# Reshaping a nanobody against a putative pterin-4-alpha-carbinolamine dehydratase

The surface this nanobody covers is mostly helical: a patch of nonpolar side chains bordered by glutamines, a glutamate and loops. It belongs to a putative pterin-4-alpha-carbinolamine dehydratase from Sphaerotilaceae. All structures and binding effects here are computed, not measured.

Target sequence: MTLADLPTHCSNEVTALSEAEVSDLLDQISGWRLTQGALERRINFPNFHQTMAFVNAVAQLANEQDHHPDMHIAYGRCVVRFNTHSVRGISVNDFICAQLVNAMQPTSA

Starting nanobody: QVQLQESGGGLVQPGGSLRLSCAASGTTFGLKAMGWYRQAPGKERELVASIFLFGTIKYAESVEGRFTISRDNVKNTLYLQMNSLKPEDTAMYYCRDLIYKSWGQGTQVTVSS

Predicted structure:
């Protein structure tokens, strides 16, 4: 399974990915790692205004997908964490949302 | 789901200008990451310009200095101002939602004397 083959919309019907499947997809997505059972990305911002603009964009995305992260917010940082509680693990929905988050703003050079 | 409709294409002489519009609908609050692509006959579709969440803009080298991407989040509309048009700019132009990877239908731009 490749990251590029994933749809852009989350599904109600998902199963937990195997450890090998998660590892393979993590190698294909930038900026995310598996930490304490969730896909995690830490993003830094120059100020709180931009931090909250990002947070609100992620919130809108999550509501559109009906798949929601945990977020930890500081003045110039947001930590976004996705997992799939219904399967007690990581599903394709977590990677779908992680890709959508990455698409909002390119990584800085 | 975002629906995208381009307009503003047409026939123009070399050195002329056109402004393309892309109207977005389908309940997304604001345009977050958007792009203009073009496809000339016999060629692959190529990125022309993109604009991202915080206003970062990137242009293809062939159009930098001549084309300007912008957006109006109140009207939910993406724009491409094309100045100093050349025959090699002739192509079908598409707008794209870079997050959901949705395409518009395209608008034809033809630069010919």
């Amino acid at each position: 399974m490749t990251l590029a083959d994933l749809p852009t919309h989350c599904s109600n019907e998902v199963t937990a990915l195997s450890e090998a499947e998660v590892s393979d997809l993590l190698d294909q997505i930038s900026g995310w790692r598996l930490t304490q059972g969730a896909l995690e990305r830490r993003i830094n911002f120059p100020n709180f205004h931009q931090t909250m603009a990002f947070v609100n964009a992620v919130a809108q995305l999550a509501n559109e997908q009906d798949h929601h992260p945990d977020m930890h917010i500081a003045y110039g940082r947001c930590v976004v964490r996705f997992n799939t509680h219904s399967v007690r693990g990581i599903s394709v929905n977590d990677f779908i949302c992680a890709q959508l988050v990455n698409a909002m703003q390119p990584t800085s050079a | 789901q975002v629906q995208l409709q381009e307009s503003g294409g047409g026939l123009v002489q070399p050195g002329g200008s056109l402004r393309l519009s892309c109207a977005a609908s389908g309940t997304t609050f604001g345009l977050k990451a958007m792009g203009w692509y073009r496809q000339a006959p016999g060629k692959e579709r190529e990125l022309v310009a993109s604009i991202f969440l915080f206003g970062t803009i990137k242009y293809a080298e062939s159009v930098e200095g001549r084309f300007t991407i912008s957006r109006d989040n109140v009207k939910n509309t993406l724009y491409l101002q094309m100045n100093s048009l050349k025959p090699e700019d002739t192509a079908m132009y598409y707008c794209r939602d870079l997050i959901y990877k949705s395409w518009g239908q395209g608008t034809q731009v033809t630069v010919s004397s």

Numbering runs sequentially along each chain, without an antibody scheme. In the binder's CDR1, K32 meets target A57 and Q60. In CDR2, F52, L53 and F54 together cover target F45, Q50, F54, A57 and M104 to P106. In CDR3, I99 rests on target L100, A103 and M104, while Y100 hydrogen-bonds to target E64. Each round modifies the working design, the best so far, beginning with this one.

## Round 1: I99V and Y100V

Q: What happens when I99V and Y100V put two valines in CDR3?

A: Predicted affinity decreases. Binder V99 keeps isoleucine's partners, but V100 loses tyrosine's packing on target H9 and L61 and its hydrogen bond to E64. The missing tyrosine is the likelier cause.

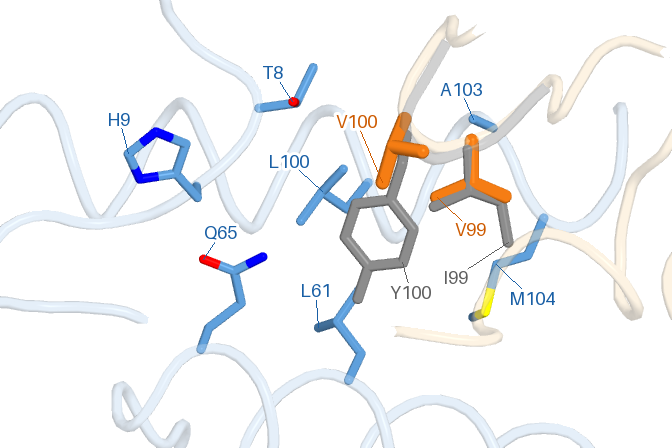
I99V and Y100V, with old side chains gray and new ones orange, near target H9, L61, L100 and M104 in blue. Each close-up shows one of several predicted models, with close polar atoms joined by dashes; the text goes by what most predictions agree on, which may be fewer bonds.

## Round 2: I99T

Q: How does I99T fare?

A: The predicted loss is large, and no reliable binding pose emerges. Threonine is branched like isoleucine, but its hydroxyl probably suits the nonpolar target L100, A103 and M104 poorly: burying it means shedding water without a replacement partner.

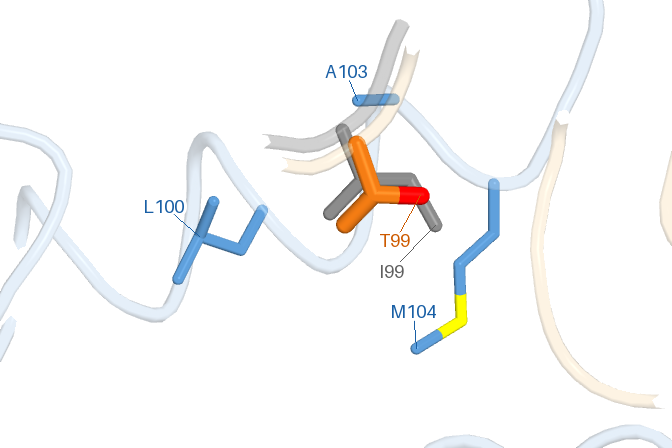
I99T beside target L100, A103 and M104.

## Round 3: T28G, L53T and T56H

Q: What follows from T28G, L53T and T56H together?

A: The modelled interaction gets much weaker, and the binder cannot be placed confidently. Binder L53 originally nestles against target F54, A57 and M104, so a polar replacement is a plausible culprit, though the substitutions cannot be separated.

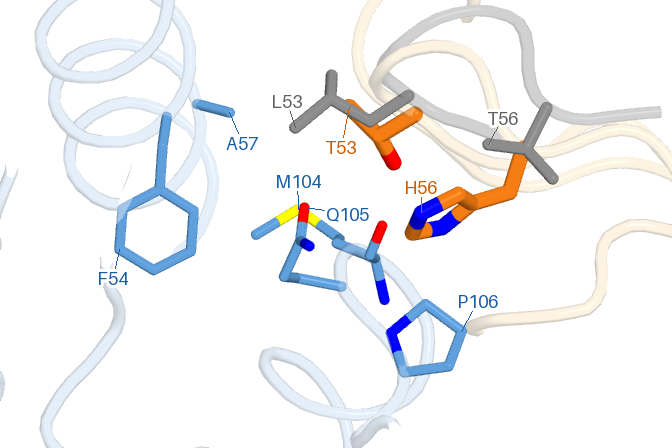
L53T and T56H near target F54, A57, M104 and Q105.

## Round 4: F29W and F54Y

Q: What if F29W and F54Y enlarge two aromatic side chains?

A: The pair is predicted to weaken binding. Binder W29 gains packing and a hydrogen bond at target E64, but Y54 loses contact with target Q50 and F54, and CDR3 slips off target L61 and T8. The losses apparently outweigh the additions.

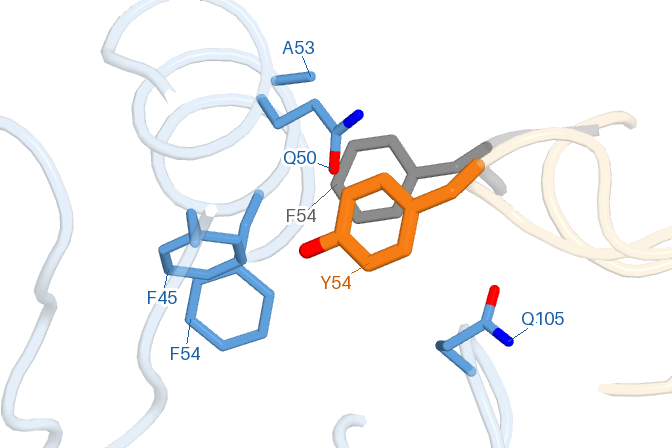
F54Y near target F45, Q50, F54 and Q105.

## Round 5: F52S and F54L

Q: What does removing two CDR2 rings with F52S and F54L do?

A: Predicted affinity is about the same, so the working design stays. Binder S52 trades packing for a hydrogen bond to target Q105, and L54 still reaches target F45, while binder L53 and T56 lose their bonds to Q105. Neither ring seems essential.

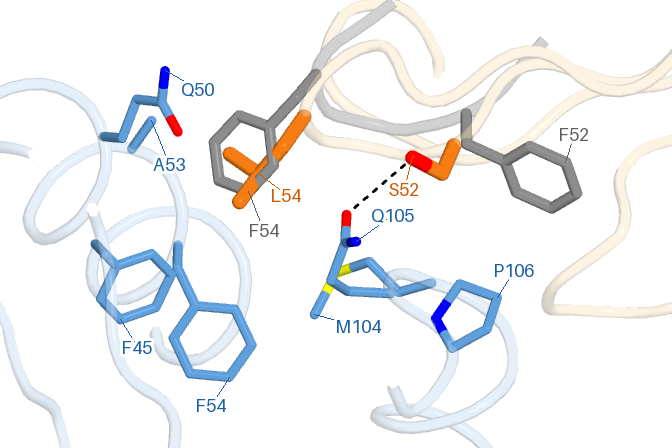
F52S and F54L near target F45, Q105 and P106.

## Round 6: F52Y and Y100W

Q: How does the interface take F52Y with Y100W?

A: The predicted effect is strongly negative, leaving no dependable pose. Tryptophan lacks tyrosine's hydroxyl and may fit poorly among target H9, L61 and E64, but this round does not isolate it.

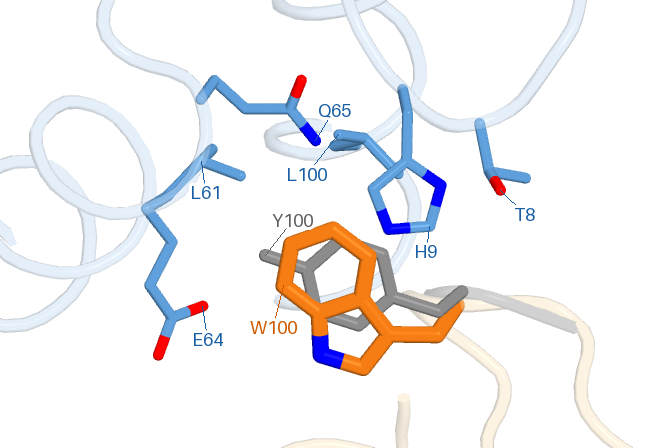
Y100W near target H9, L61, E64 and L100.

## Round 7: K32L and F54Y

Q: Where do K32L and F54Y lead?

A: Predicted affinity decreases sharply, and the binder's placement is uncertain. Leucine cannot reproduce lysine's side-chain hydrogen bonding with target Q60, and F54Y also features in round 4's predicted loss. Either could contribute.

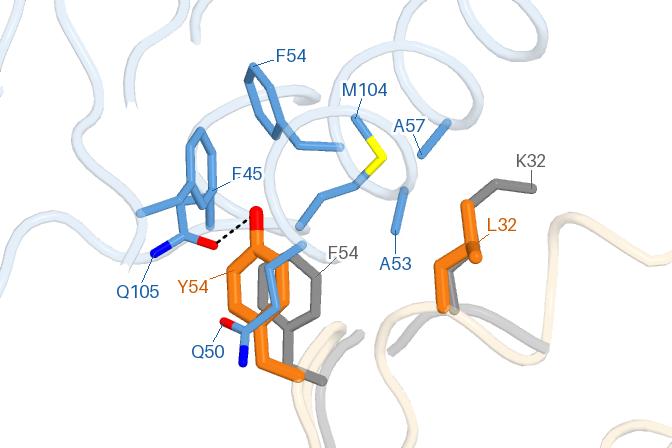
K32L and F54Y near target F45, Q50, A57 and M104.

## Round 8: F52Y, I99V and K101G

Q: What comes of combining F52Y, I99V and K101G?

A: The modelled interaction is essentially unchanged, and the set is not kept. Binder Y52 adds contact with target M104, V99 holds the nonpolar patch, and G101 lets go of target T8. Tolerance of F52Y here points toward Y100W as round 6's problem.

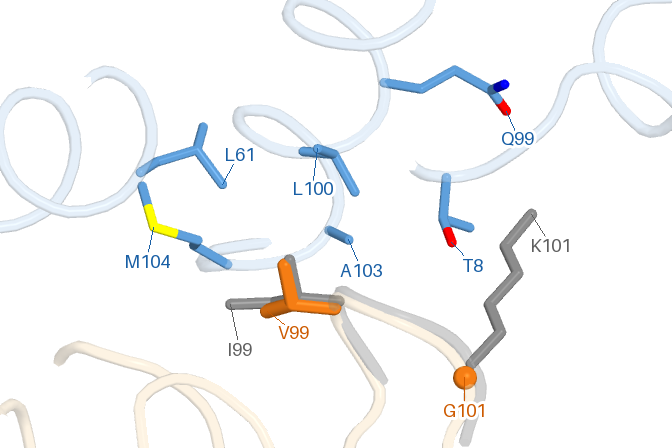
I99V and K101G near target T8, L100, A103 and M104.

## Round 9: F54L

Q: What does F54L do alone?

A: Predicted affinity increases, and L54 enters the working design. Of the ring's target partners, leucine retains only F45, and CDR2's hydrogen bonds to target Q105 disappear. Binder F29 gains packing on target E64, but the contacts do not readily explain the improvement.

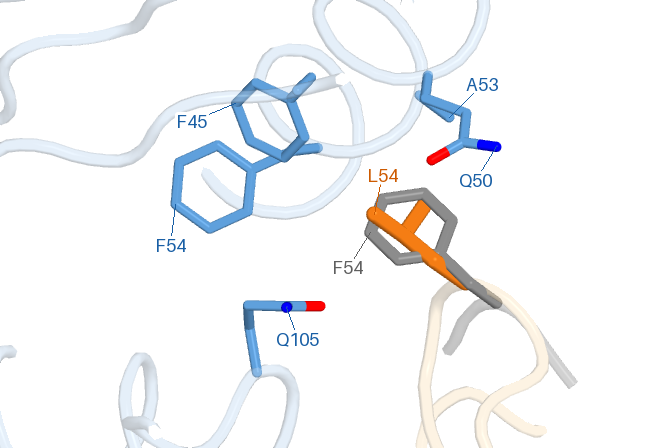
F54L near target F45, Q50, F54 and Q105.

## Round 10: K32Y and I99V

Q: With L54 in place, what do K32Y and I99V bring?

A: The predicted effect is about neutral, and neither is adopted. Binder Y32 extends beyond lysine's contact with target A57 to Q60 and M104, hydrogen-bonding to Q60, while V99 matches isoleucine's contacts. More contact need not mean a predicted gain.

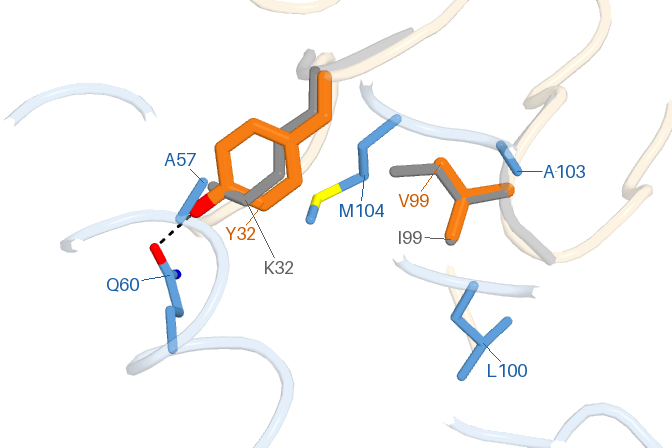
K32Y and I99V near target A57, Q60, L100 and M104.

## Round 11: L98M and K101L

Q: What about L98M and K101L in CDR3?

A: The result is a predicted loss. Binder residue 98 still only grazes target A103, and residue 101 still meets target T8, so local contacts offer little explanation. Farther away, binder F29 loses its packing on target E64.

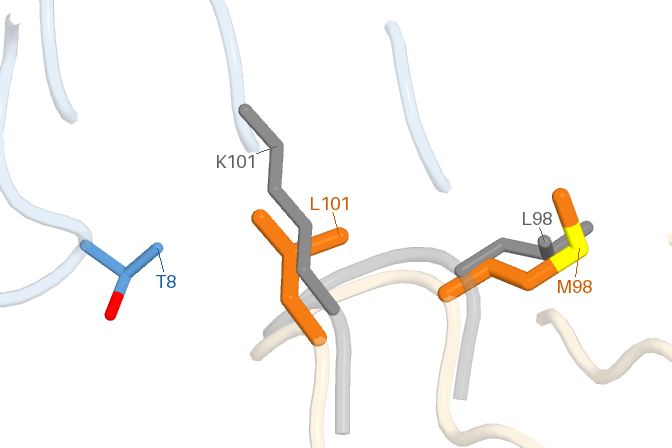
L98M and K101L with target T8.

## Round 12: F52Y, T56E and I99V

Q: Which way do F52Y, T56E and I99V move the prediction?

A: The modelled interaction gets stronger, and all three are carried forward. Binder Y52 still lies on target P106, V99 keeps the same partners, and E56, like threonine, makes no lasting contact. Binder T28 gains a backbone hydrogen bond to target Q60, perhaps through a small shift; no single substitution can take the credit.

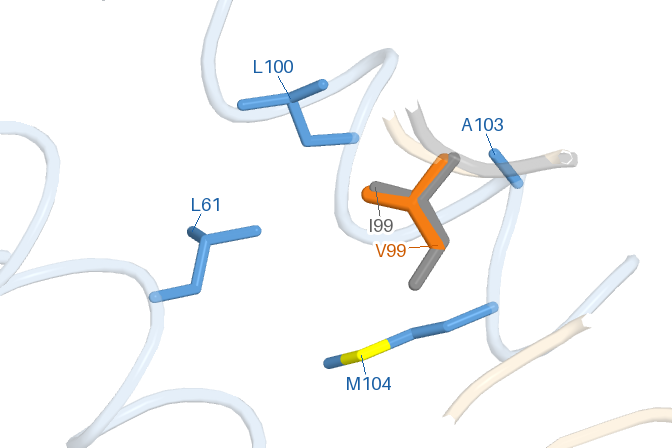
I99V near target L61, L100, A103 and M104.

## Round 13: Y100S

Q: What happens when Y100S keeps a hydroxyl but removes the ring?

A: Predicted affinity decreases. Tyrosine here hydrogen-bonds to target E64 and Q65 and leans on target L100, whereas serine merely brushes target T8. The ring probably supplies both packing and reach.

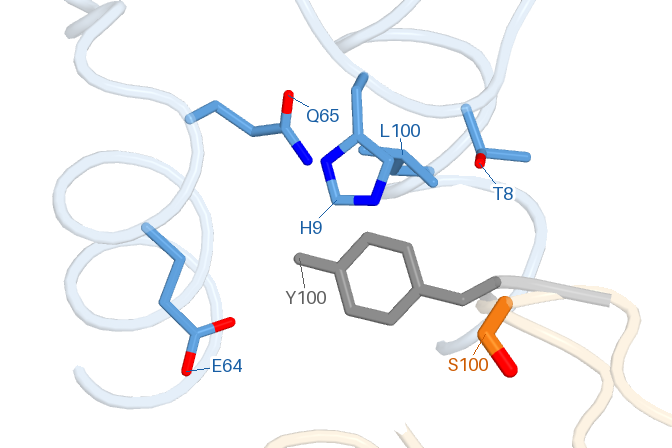
Y100S near target T8, E64, Q65 and L100.

## Round 14: F29R and Y100Q

Q: How do the polar substitutions F29R and Y100Q perform?

A: They are predicted to weaken binding greatly. Binder R29 forms a salt bridge with target E64 but gives up packing on L61, and Q100 loses tyrosine's hydrogen bonds. One charge pair apparently cannot compensate.

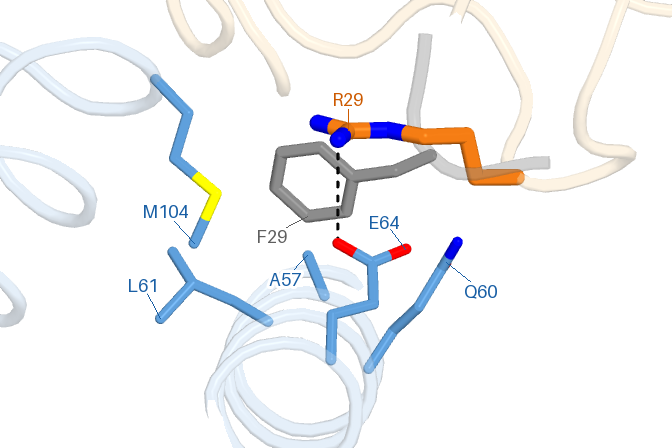
F29R near target Q60, L61 and E64.

## Round 15: V99F and Y100K

Q: What is the effect of V99F with Y100K?

A: A large predicted loss follows, without a trustworthy pose. Phenylalanine may crowd the site on target L100, A103 and M104, but tyrosine is removed too, so the blame cannot be divided.

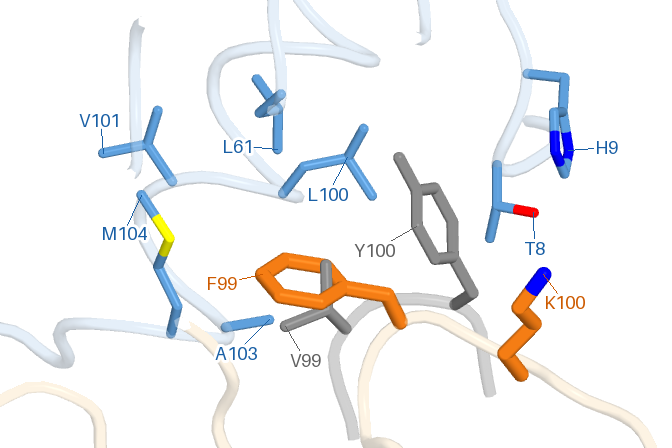
V99F and Y100K, laid onto the earlier design's pose, near target H9, L100, A103 and M104.

## Round 16: L54G

Q: What if L54G shrinks this position further?

A: The modelled interaction gets far weaker. Leucine's contact with target F45 vanishes, and glycine may also loosen the loop. Although leucine is favored over phenylalanine, some nonpolar bulk seems necessary.

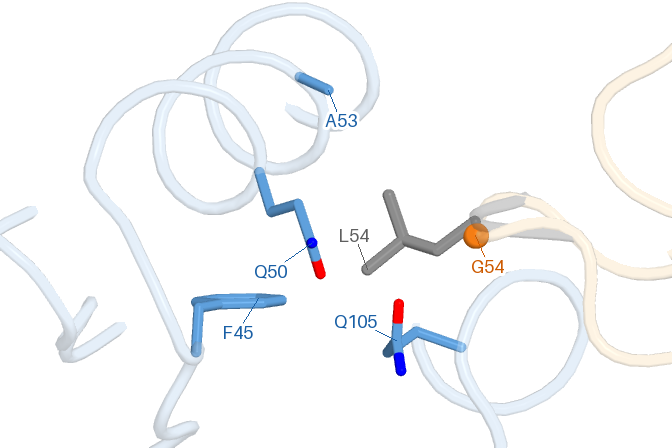
L54G near target F45, Q50 and A53.

## Round 17: F29W

Q: How does F29W behave by itself?

A: Predicted affinity holds roughly steady, and F29 stays. Both rings cover target Q60, L61 and E64. Tryptophan's added hydrogen bond to E64 may simply replace one with water.

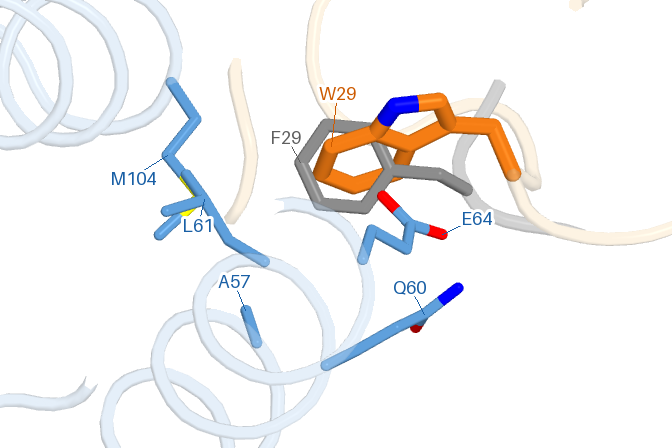
F29W near target Q60, L61 and E64.

## Round 18: T28I, F29V and Y100K

Q: What results from T28I, F29V and Y100K?

A: The predicted effect is negative. Binder I28 loses the hydrogen bonds to target Q60, and V29 no longer reaches target L61 or E64. Binder K100 makes a salt bridge with E64, which seemingly does not offset these losses and that of tyrosine.

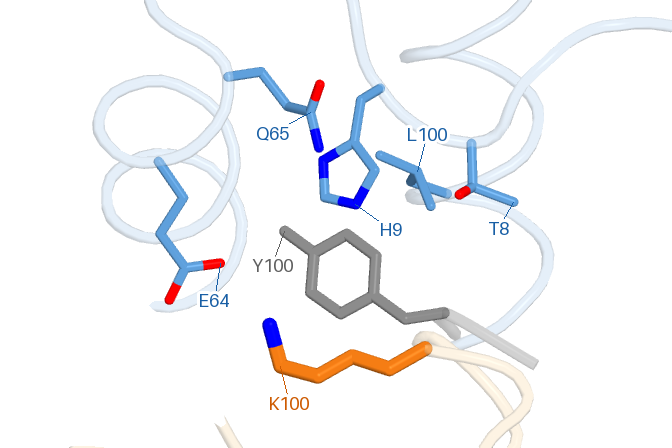
Y100K near target E64, Q65 and L100.

## Round 19: K32Y and K58E

Q: What happens when K32Y and K58E replace two lysines?

A: The pair is predicted to strengthen binding, and both are kept. Binder Y32 retains lysine's packing on target A57 and M104, spreads across Q60, L61 and E64, and hydrogen-bonds to E64 and the L61 backbone. Binder E58 only skims target P106 and S108, though nearby Y52 and E56 gain packing along target M104 to P106. Since K32Y belongs to a neutral pair in round 10, its value may depend on context.

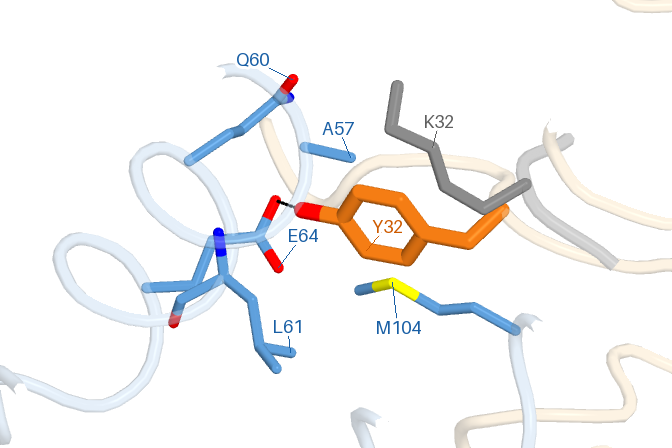
K32Y near target A57, Q60, L61, E64 and M104.

## The resulting design

The best design overall comes from round 19 and carries K32Y, F52Y, F54L, T56E, K58E and I99V. Its predicted gain over the start is large, and its interface is modelled with confidence.

Final sequence: QVQLQESGGGLVQPGGSLRLSCAASGTTFGLYAMGWYRQAPGKERELVASIYLLGEIEYAESVEGRFTISRDNVKNTLYLQMNSLKPEDTAMYYCRDLVYKSWGQGTQVTVSS

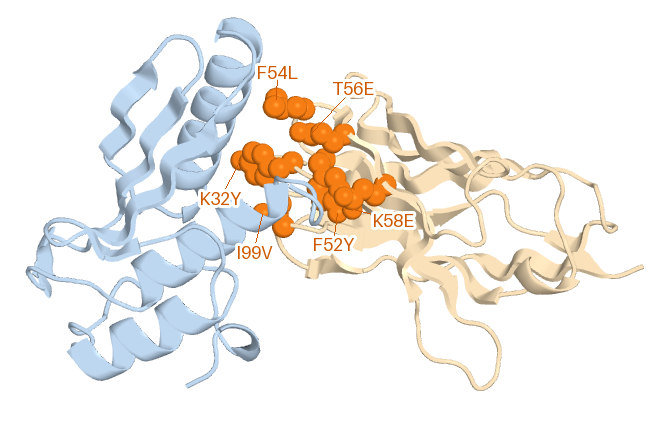
The whole final complex, with the target pale blue, the binder pale orange and side chains that differ from the start as orange spheres.

## What this target wants from a binder

The predictions favor moderately sized nonpolar side chains on the target's hydrophobic surface: valine or isoleucine at binder position 99 against target L100, A103 and M104, and leucine at 54 against target F45. Binder L53, with its backbone hydrogen bond to target M104, also looks worth keeping, although it is never changed alone.

Around target Q60, L61 and E64, they favor aromatic rings: tyrosine at binder position 100, phenylalanine or tryptophan at 29 and, alongside E58, tyrosine at 32. Binder Y52 and E56 fit beside target P106, with support only from combined substitutions.

The predictions argue against threonine at binder position 99, glycine at 54 and replacing Y100, since every variant lacking that tyrosine shows a predicted loss, even those that gain a salt bridge to target E64.